# Nanobody changes against a Pseudomonas saxonica DUF5629 protein

The target is a DUF5629 domain-containing protein from Pseudomonas saxonica.

Target sequence: MSESNQTLRATLETSDMVVIDGLYAFDFSMDEKGLFIIAMEGRVEKRWNFTAAQIEAAVFNDQLQSWLLNGDAGEHRLVCSNAFTGNNNDEESEVADEA

Starting nanobody, numbered sequentially like the target: QVQLVESGGGLVQPGGSLRLSCAASGFDFSTVAINWYRQVPGQGLEWVTSISTKGKLIYADSVKGRFTVSRDNPKSTVSLQMNSLKPEDTGVYYCMAYDRRSKELFHWGQGTQVTVSS

Predicted starting complex, target first:
């Protein structure tokens, strides 16, 4: 497997969605200085900022299927995905019936 | 003045359908993502679905295949079609607009009640 070349930074560059500590982020952005994430916890917005060094130190945990990222308040779990779901069930889209 | 107004809630039997609408005014609708949340009795506020400025669709696992979100930028609306409704879908549904350019600007609607019961 080529996971040794897969980094959190590379994963985030192709991701549409981030879940941090089980909270769906309604925005995230990344540049050379760091990563910004914002999500709702109940009615309270929560914001996270991670430095470039913190991003580079992140490791993927196979059992949790998530990235472990240490920030100012300790360790965080990030799930990164493309949360695009097939948007119709036309004739060629019967894959959803697989068992 | 920025406003988001949800509508279309009501009482429906299990297996039924409802179509919610989120109507926006007072800002450039094409610049925001729209997120749907619900306040479910006993579970707190739960994310349901999102639609990006470019039309990318994201659904919570609990509603995939049953709910469809869409947007109509000329009319400044987002619709949430809810099919095959279950009692656990009962709650107050809120739309929330977020403009990532400002990162400080998001707006909530007042909510619309959905009740799924026999």
């Amino acid at each position: 497997m080529s996971e040794s070349n897969q980094t959190l930074r590379a994963t985030l560059e192709t991701s549409d969605m981030v879940v941090i500590d089980g909270l769906y982020a309604f925005d995230f952005s990344m540049d050379e200085k760091g990563l910004f994430i914002i999500a709702m916890e109940g009615r309270v917005e929560k914001r996270w900022n991670f430095t470039a060094a913190q991003i580079e130190a992140a490791v993927f945990n196979d059992q949790l299927q998530s990235w472990l990222l240490n920030g100012d308040a300790g360790e965080h779990r990030l799930v990164c995905s493309n949360a695009f779901t097939g948007n119709n069930n036309d004739e060629e889209s019967e894959v959803a019936d697989e068992a | 003045q920025v406003q988001l107004v949800e509508s279309g809630g009501g009482l429906v039997q299990p297996g039924g359908s409802l179509r919610l609408s989120c109507a926006a005014s007072g800002f450039d609708f094409s610049t925001v993502a729209i997120n749907w949340y619900r306040q479910v009795p006993g579970q707190g506020l739960e994310w349901v679905t999102s639609i990006s400025t470019k039309g990318k669709l994201i659904y919570a696992d609990s509603v995939k295949g049953r709910f469809t979100v869409s947007r109509d930028n000329p009319k400044s609306t987002v619709s949430l079609q809810m099919n095959s409704l279950k009692p656990e879908d009962t709650g107050v549904y809120y739309c929330m607009a977020y403009d990532r350019r400002s990162k400080e600007l998001f707006h909530w609607g007042q909510g619309t009640q959905v009740t799924v019961s026999s």

All structures and binding effects described here come from computation, and none has been measured.

## K54E + G55D + F106Y

This candidate should bind the target more tightly than the starting design, the initial reference. In the binder's CDR3, F106 packs against target E45, and tyrosine keeps that packing while adding a hydrogen bond, plausibly through its hydroxyl. In CDR2, position 54 has no steady contact either way, and D55 only grazes target T85. The pose also shifts, so no single change can take the credit. All three carry forward.

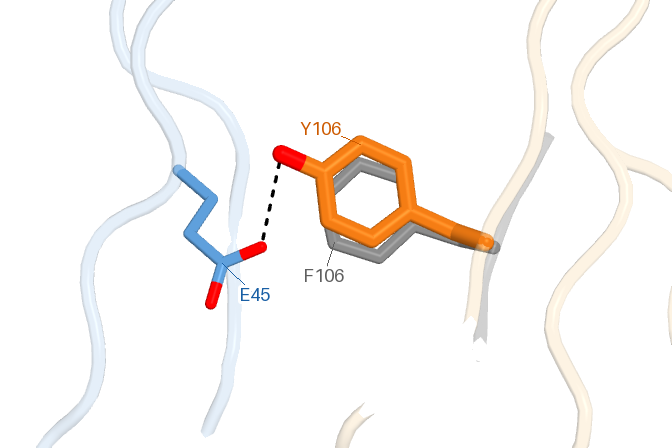
F106Y beside target E45, with the old side chain in gray, the new one in orange and target residues in blue. The close-ups each come from a single predicted structure, whose polar contacts are dashed; the discussion ignores those that don't recur across predictions.

## T31S + K103R

The T31S + K103R candidate is predicted to bind better than the reference. CDR1 position 31 makes no steady contact before or after. In CDR3, arginine preserves lysine's hydrogen bond to target S29, packing on F36 and backbone hydrogen bond to R47, but loses its salt bridge to D27. These contacts do not explain the gain. Both changes join the reference.

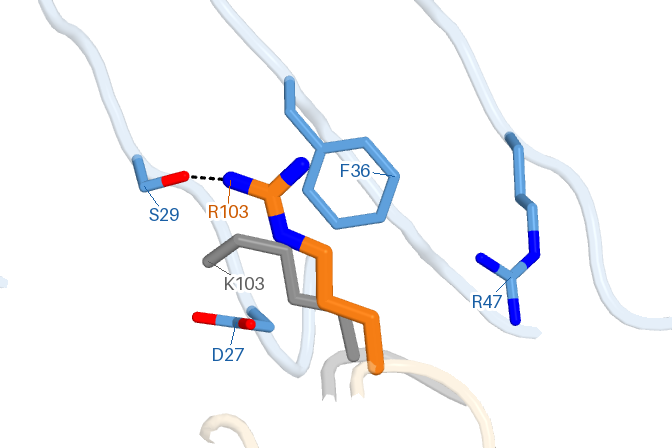
K103R with target D27, S29, F36 and R47.

## N35M + L57V

By the model's reckoning, this candidate is a far weaker binder than the reference. In CDR1, N35 brushes target Y24 and F26, whereas methionine packs against F26. In CDR2, valine trades leucine's light touch on target F84 for one on A83. Binder M96 gains packing on target M40, but binder S50 loses its hydrogen bond to Y24. The extra hydrophobic contact apparently does not make up for the pair's cost, and neither change stays.

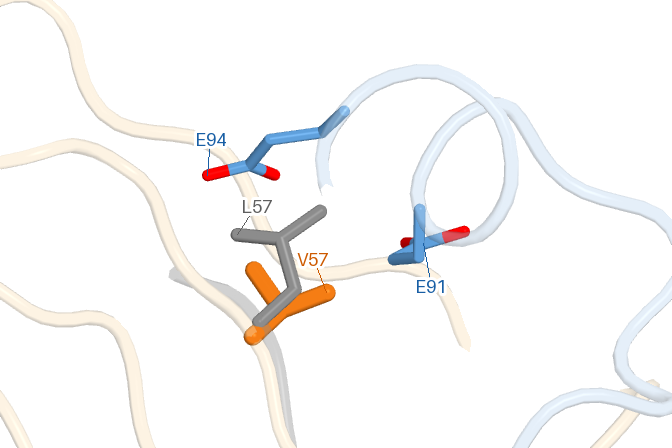
L57V with target E91 and E94, the old binder laid onto the new pose.

## Y98L

The Y98L candidate is predicted to show much weaker binding than the reference. In CDR3, Y98 packs against target F26 and D27 and hydrogen-bonds to D27. With leucine, no reliable pose emerges. Leucine has neither a flat ring nor a polar tip, which suggests that hydrophobicity alone is insufficient here.

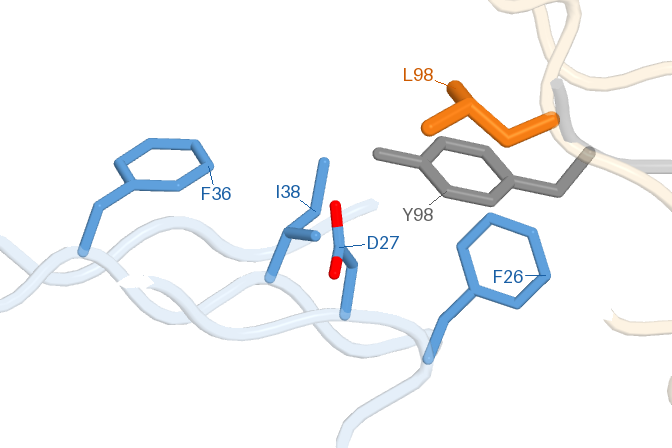
Y98L with target F26, D27, F36 and I38.

## R100N

If the binder is given R100N, it will likely bind the target worse. This CDR3 arginine packs against target D27, forms a salt bridge with it and hydrogen-bonds to the backbone of F28. Asparagine, shorter and neutral, merely brushes D27. The lost reach and charge probably account for the drop, and R100 stays.

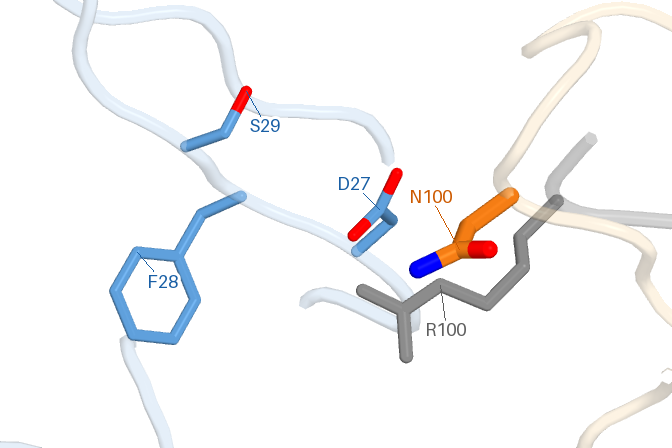
R100N with target D27, F28 and S29.

## E54S + Y59R + Y98F

This candidate should bind less tightly than the reference. Binder F98 keeps the packing on target F26 and D27 but, lacking a hydroxyl, loses the hydrogen bond to D27. In CDR2, position 54 remains out of steady contact, and R59 adds faint contacts with target N88 and D90 to tyrosine's faint one with F84. The missing hydrogen bond is a plausible cause, though it is not isolated.

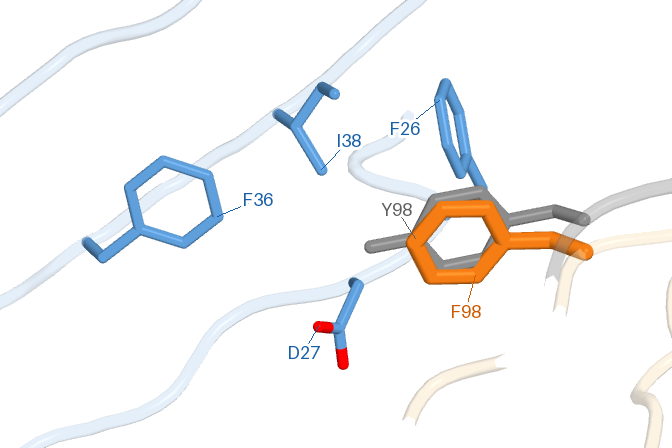
Y98F with target F26, D27, F36 and I38.

## L57N + Y98R + R103T

The L57N + Y98R + R103T candidate is predicted to bind far worse, and its pose is too uncertain to read contacts from. It removes the binder's ring against target F26, the long side chain reaching S29 and F36, and the leucine near F84. A positive charge at 98 might seem suited to target D27, but it does not rescue this combination.

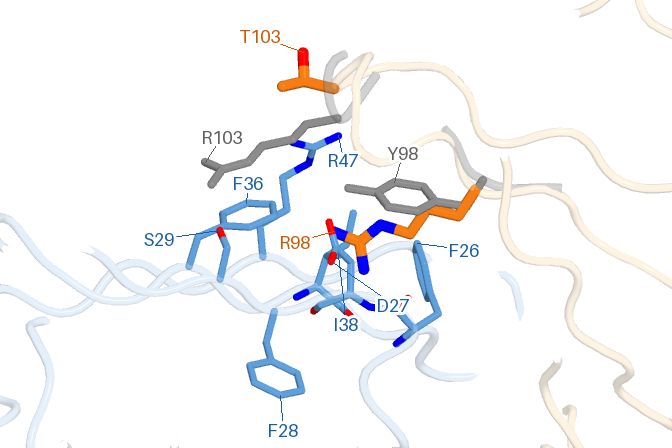
Y98R + R103T laid onto the earlier design's pose, with target F26, D27, S29, F36 and R47.

## Y98D

By the model's reckoning, Y98D makes a much weaker binder than the reference. Again no dependable pose is found. Aspartate gives up the ring that lies against target F26 and would bring a negative charge close to target D27, both probably unfavorable.

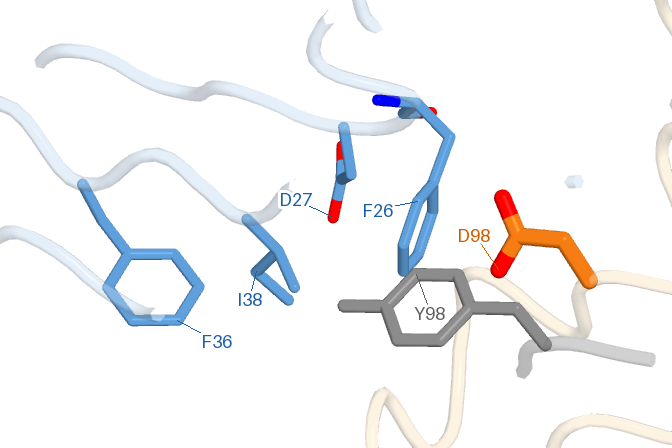
Y98D with target F26, D27, F36 and I38.

## E54M + D55N

This candidate is expected to show weaker binding than the reference. Neither CDR2 residue has a steady contact beforehand. Afterwards M54 still has none, and N55 just reaches target D90. Binder S50 loses its hydrogen bond to target Y24, so the effect may be indirect, but the local contacts offer no explanation. The acidic pair stays.

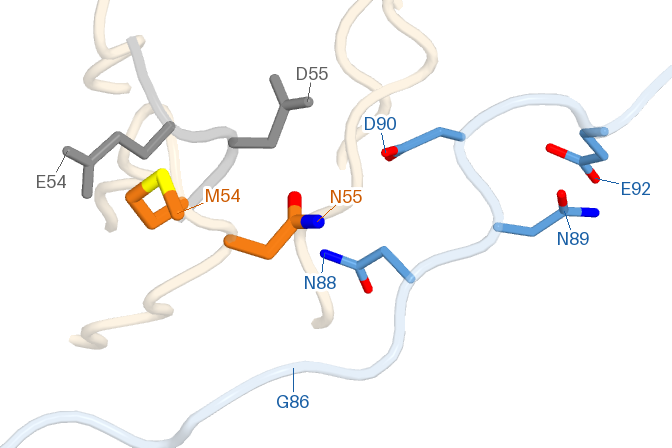
E54M + D55N with target G86, N88, N89, D90 and E92.

## I58N

Given I58N, the binder will likely bind the target better. In CDR2, isoleucine packs against target M17, while asparagine packs against both M17 and A83. Nearby, binder K56 gains packing on target A83, and framework A60 and D61 engage target Y24 through packing and a backbone hydrogen bond, respectively. Binder S50 loses its own bond to Y24.

Removing isoleucine's branch next to the backbone may let this stretch settle closer to the target. I58N enters the reference, in which binder L57 and Y59 now pack against target F84, and L57 forms a backbone-to-backbone hydrogen bond with it.

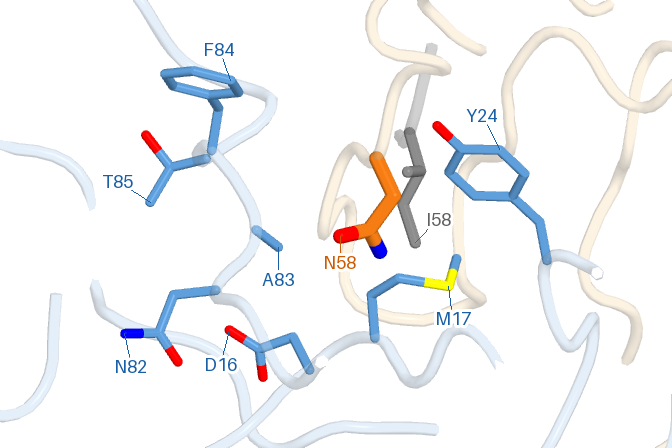
I58N with target D16, M17, Y24, A83 and F84.

## K56Y + R100Y

This candidate should bind far less tightly than the new reference. In CDR2, tyrosine exchanges K56's salt bridge to target D16 and packing on A83 for packing on T85. In CDR3, Y100 still lies against target D27 but loses the salt bridge and the bond to F28's backbone. Binder A60 and D61 also release target Y24. Neutral rings seem poor substitutes for two positive charges facing aspartates, although each change's share is unknown.

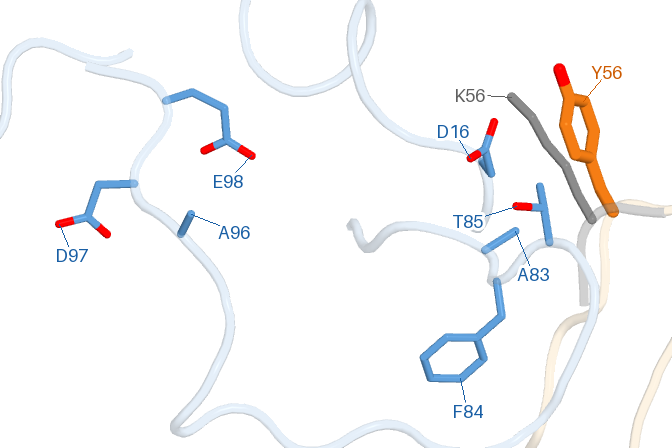
K56Y with target D16, A83, F84 and T85.

## E54A + L57V + R103K

The E54A + L57V + R103K candidate is expected to bind much worse. Binder V57 still packs against target F84 but loses the backbone hydrogen bond. K103 retains target F36 and R47 but not S29, and position 54 stays out of steady contact. Binder Y98 gains packing on target I38, while K56 loses A83. Lysine reaches S29 in the starting design, so that loss may depend on context. L57V recurs in a second large predicted drop, making it a suspect without isolating it.

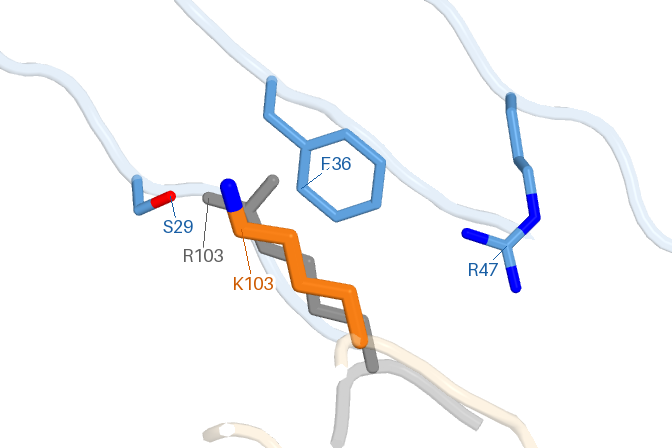
R103K with target S29, F36 and R47.

## L57Y + Y98H + L105I

By the model's reckoning, this candidate binds far more weakly than the reference. Binder H98 preserves tyrosine's contacts with target F26 and D27, and CDR3 position 105 has no steady contact either way. Y57 keeps both interactions with target F84 and extends to T85 and N88. The pose shifts: binder K56 gains target T85, and S50 takes over Y24 from A60 and D61. That rearrangement may contribute, but the contacts do not explain so large a drop.

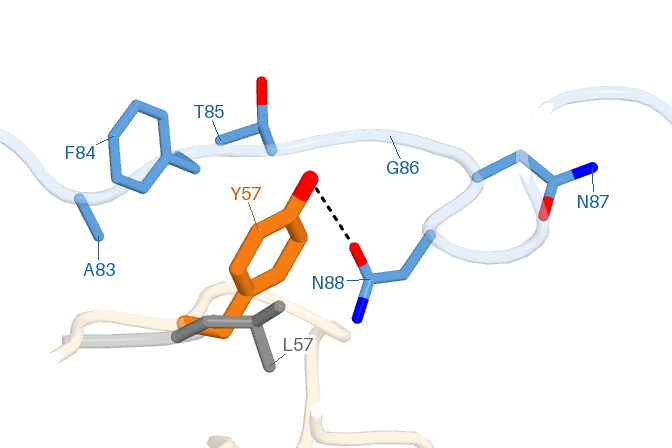
L57Y with target A83, F84, T85 and N88.

## L57F

The L57F candidate is predicted to show weaker binding than the reference. Like tyrosine, phenylalanine retains target F84 and adds packing on T85 and N88. The pose moves again. Binder R19 gains a salt bridge to target D90, S50 packs against Y24 and K56 against T85, while A60 and D61 lose Y24. With one change responsible, the inference is firmer: a ring at 57 seems to buy extra contacts at the expense of a better overall fit.

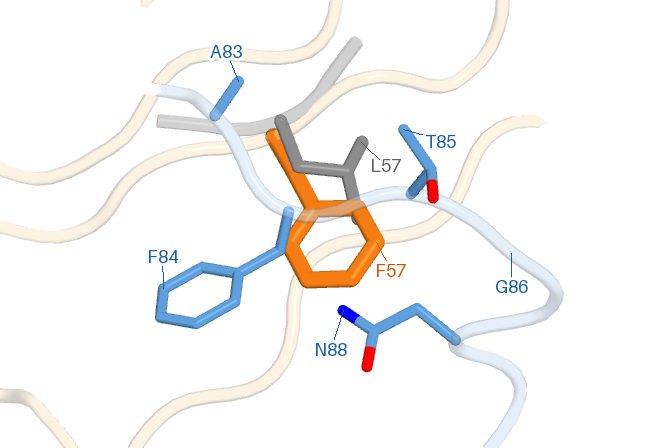
L57F with target A83, F84, T85 and N88.

## L57I

With L57I, the binder will likely bind the target worse. Isoleucine keeps the backbone hydrogen bond to target F84 but no longer packs against it. Since the two side chains match in size and are both hydrophobic, leucine's shape is probably what matters.

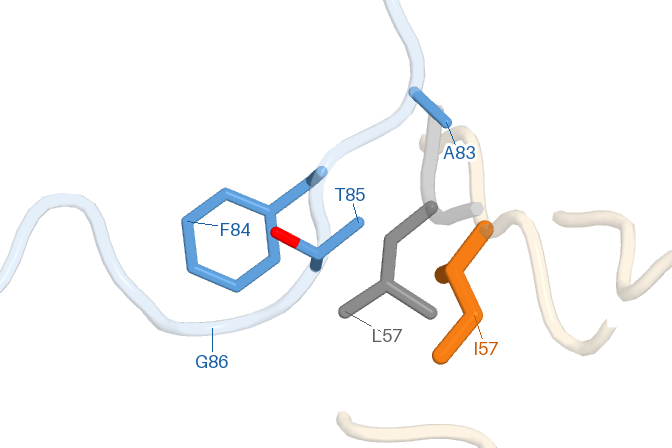
L57I with target A83, F84, T85 and G86.

## T53G

The T53G candidate should bind less tightly than the reference. Neither residue at this CDR2 position contacts the target steadily, so the contacts give no reason. Glycine may make the loop more flexible, but that is conjecture.

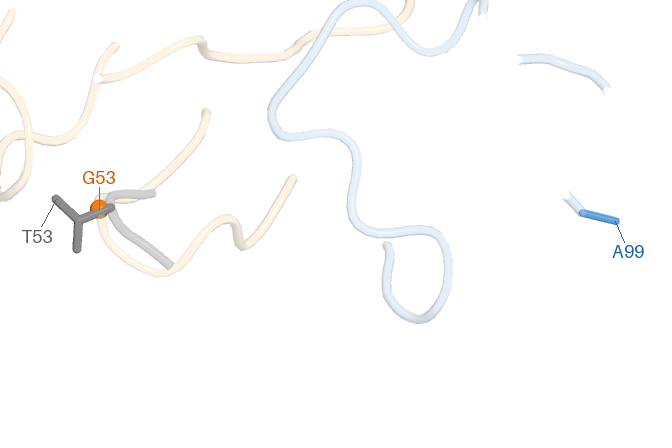
T53G with target A99.

## E54Q + Y59F + Y98P

This candidate is predicted to bind far worse, with no trustworthy pose. Binder position 54 has no steady contact to lose, and Y59F keeps a ring at a position that packs against target F84. Proline at 98 removes the side chain engaging target F26 and D27 and constrains the backbone. Earlier single changes at 98 make it the likeliest cause.

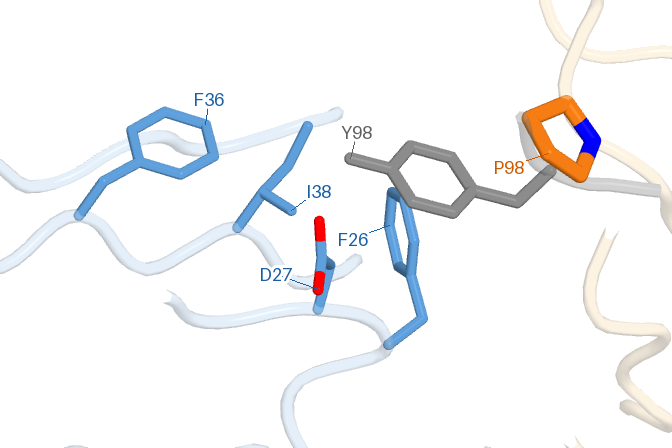
Y98P laid onto the earlier design's pose, with target F26, D27, F36 and I38.

## Y98S

By the model's reckoning, the Y98S candidate is a much weaker binder. Serine still touches target F26 but loses both the packing and the hydrogen bond with D27. The pose shifts, and binder R100 loses its packing on D27 and its bond to F28's backbone. A hydroxyl without the ring's reach seems inadequate, and Y98 may also help position R100.

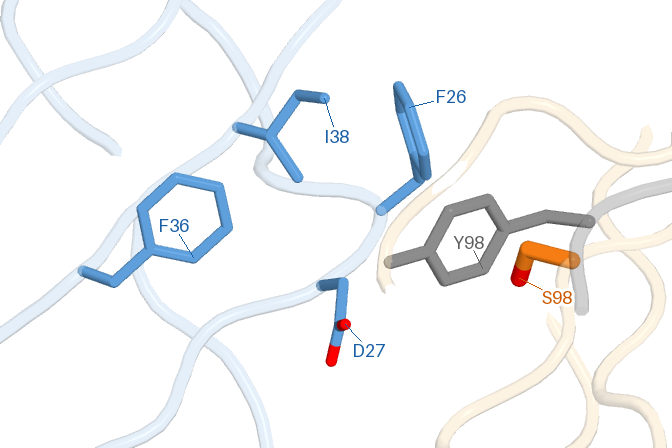
Y98S with target F26, D27, F36 and I38.

## T53N + L57D

This candidate is expected to show far weaker binding than the reference. Binder position 53 remains without steady contact. D57 loses both interactions with target F84 and only skims A83, while binder N58 loses its packing on A83. A short, charged side chain probably suits this hydrophobic spot poorly, though T53N may contribute.

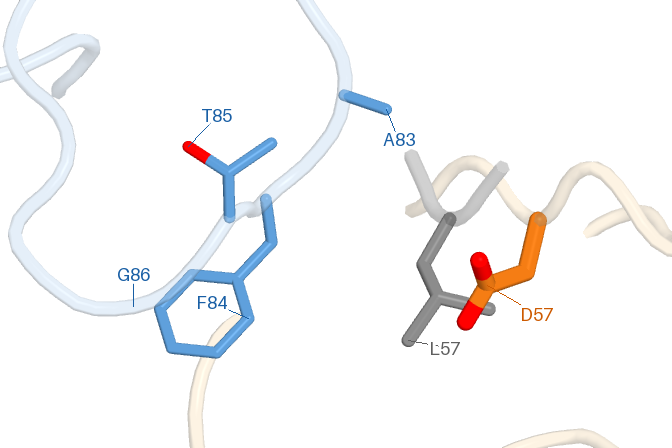
L57D with target A83, F84, T85 and G86.

## The resulting design and what the target wants

The best design overall is the I58N candidate, which carries T31S + K54E + G55D + I58N + K103R + F106Y. It is predicted to bind far better than the start, with a confidently modelled interface.

Final sequence: QVQLVESGGGLVQPGGSLRLSCAASGFDFSSVAINWYRQVPGQGLEWVTSISTEDKLNYADSVKGRFTVSRDNPKSTVSLQMNSLKPEDTGVYYCMAYDRRSRELYHWGQGTQVTVSS

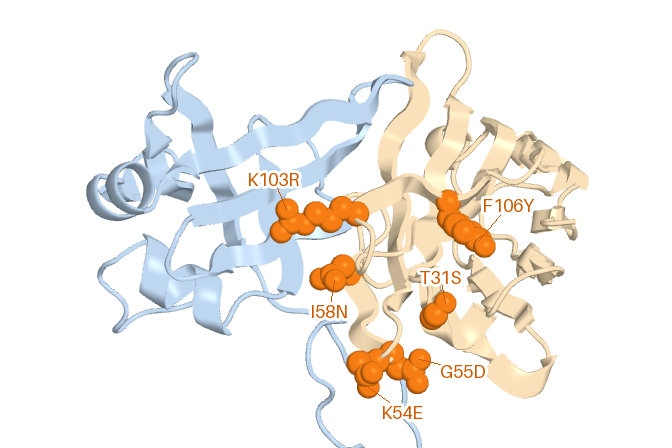
The final complex, with the target in pale blue, the binder in pale orange and side chains that differ from the start as orange spheres.

At the target's strand residues F26 to S29, the predictions favor a CDR3 that combines packing with polar bonds. Tyrosine at binder 98 supplies both against F26 and D27, and every candidate replacing it is predicted to bind worse. Arginine at 100 provides charge and reach toward D27 and F28. Position 103 appears to suit a long basic side chain toward S29, F36 and R47, though arginine's advantage over lysine is never isolated.

Along target D16, M17, A83 and F84, they favor a closely fitted CDR2: lysine at 56 for the salt bridge, leucine at 57 against F84, and asparagine at 58, the only improvement traced to a single change.

Framework contacts complete the modelled interface but are never varied. Binder W47, A60 and D61 meet target Y24, binder Y37 and W108 meet M40, and binder Q39 and L45 meet R43. The Y106 bond to target E45 is not among the final contacts, so its importance is uncertain.

The predictions argue against removing the ring at binder 98, neutralizing 56 and 100, or placing aromatic, beta-branched or acidic residues at 57. They also counsel caution at 53 to 55, where changes can cost predicted binding despite little direct contact.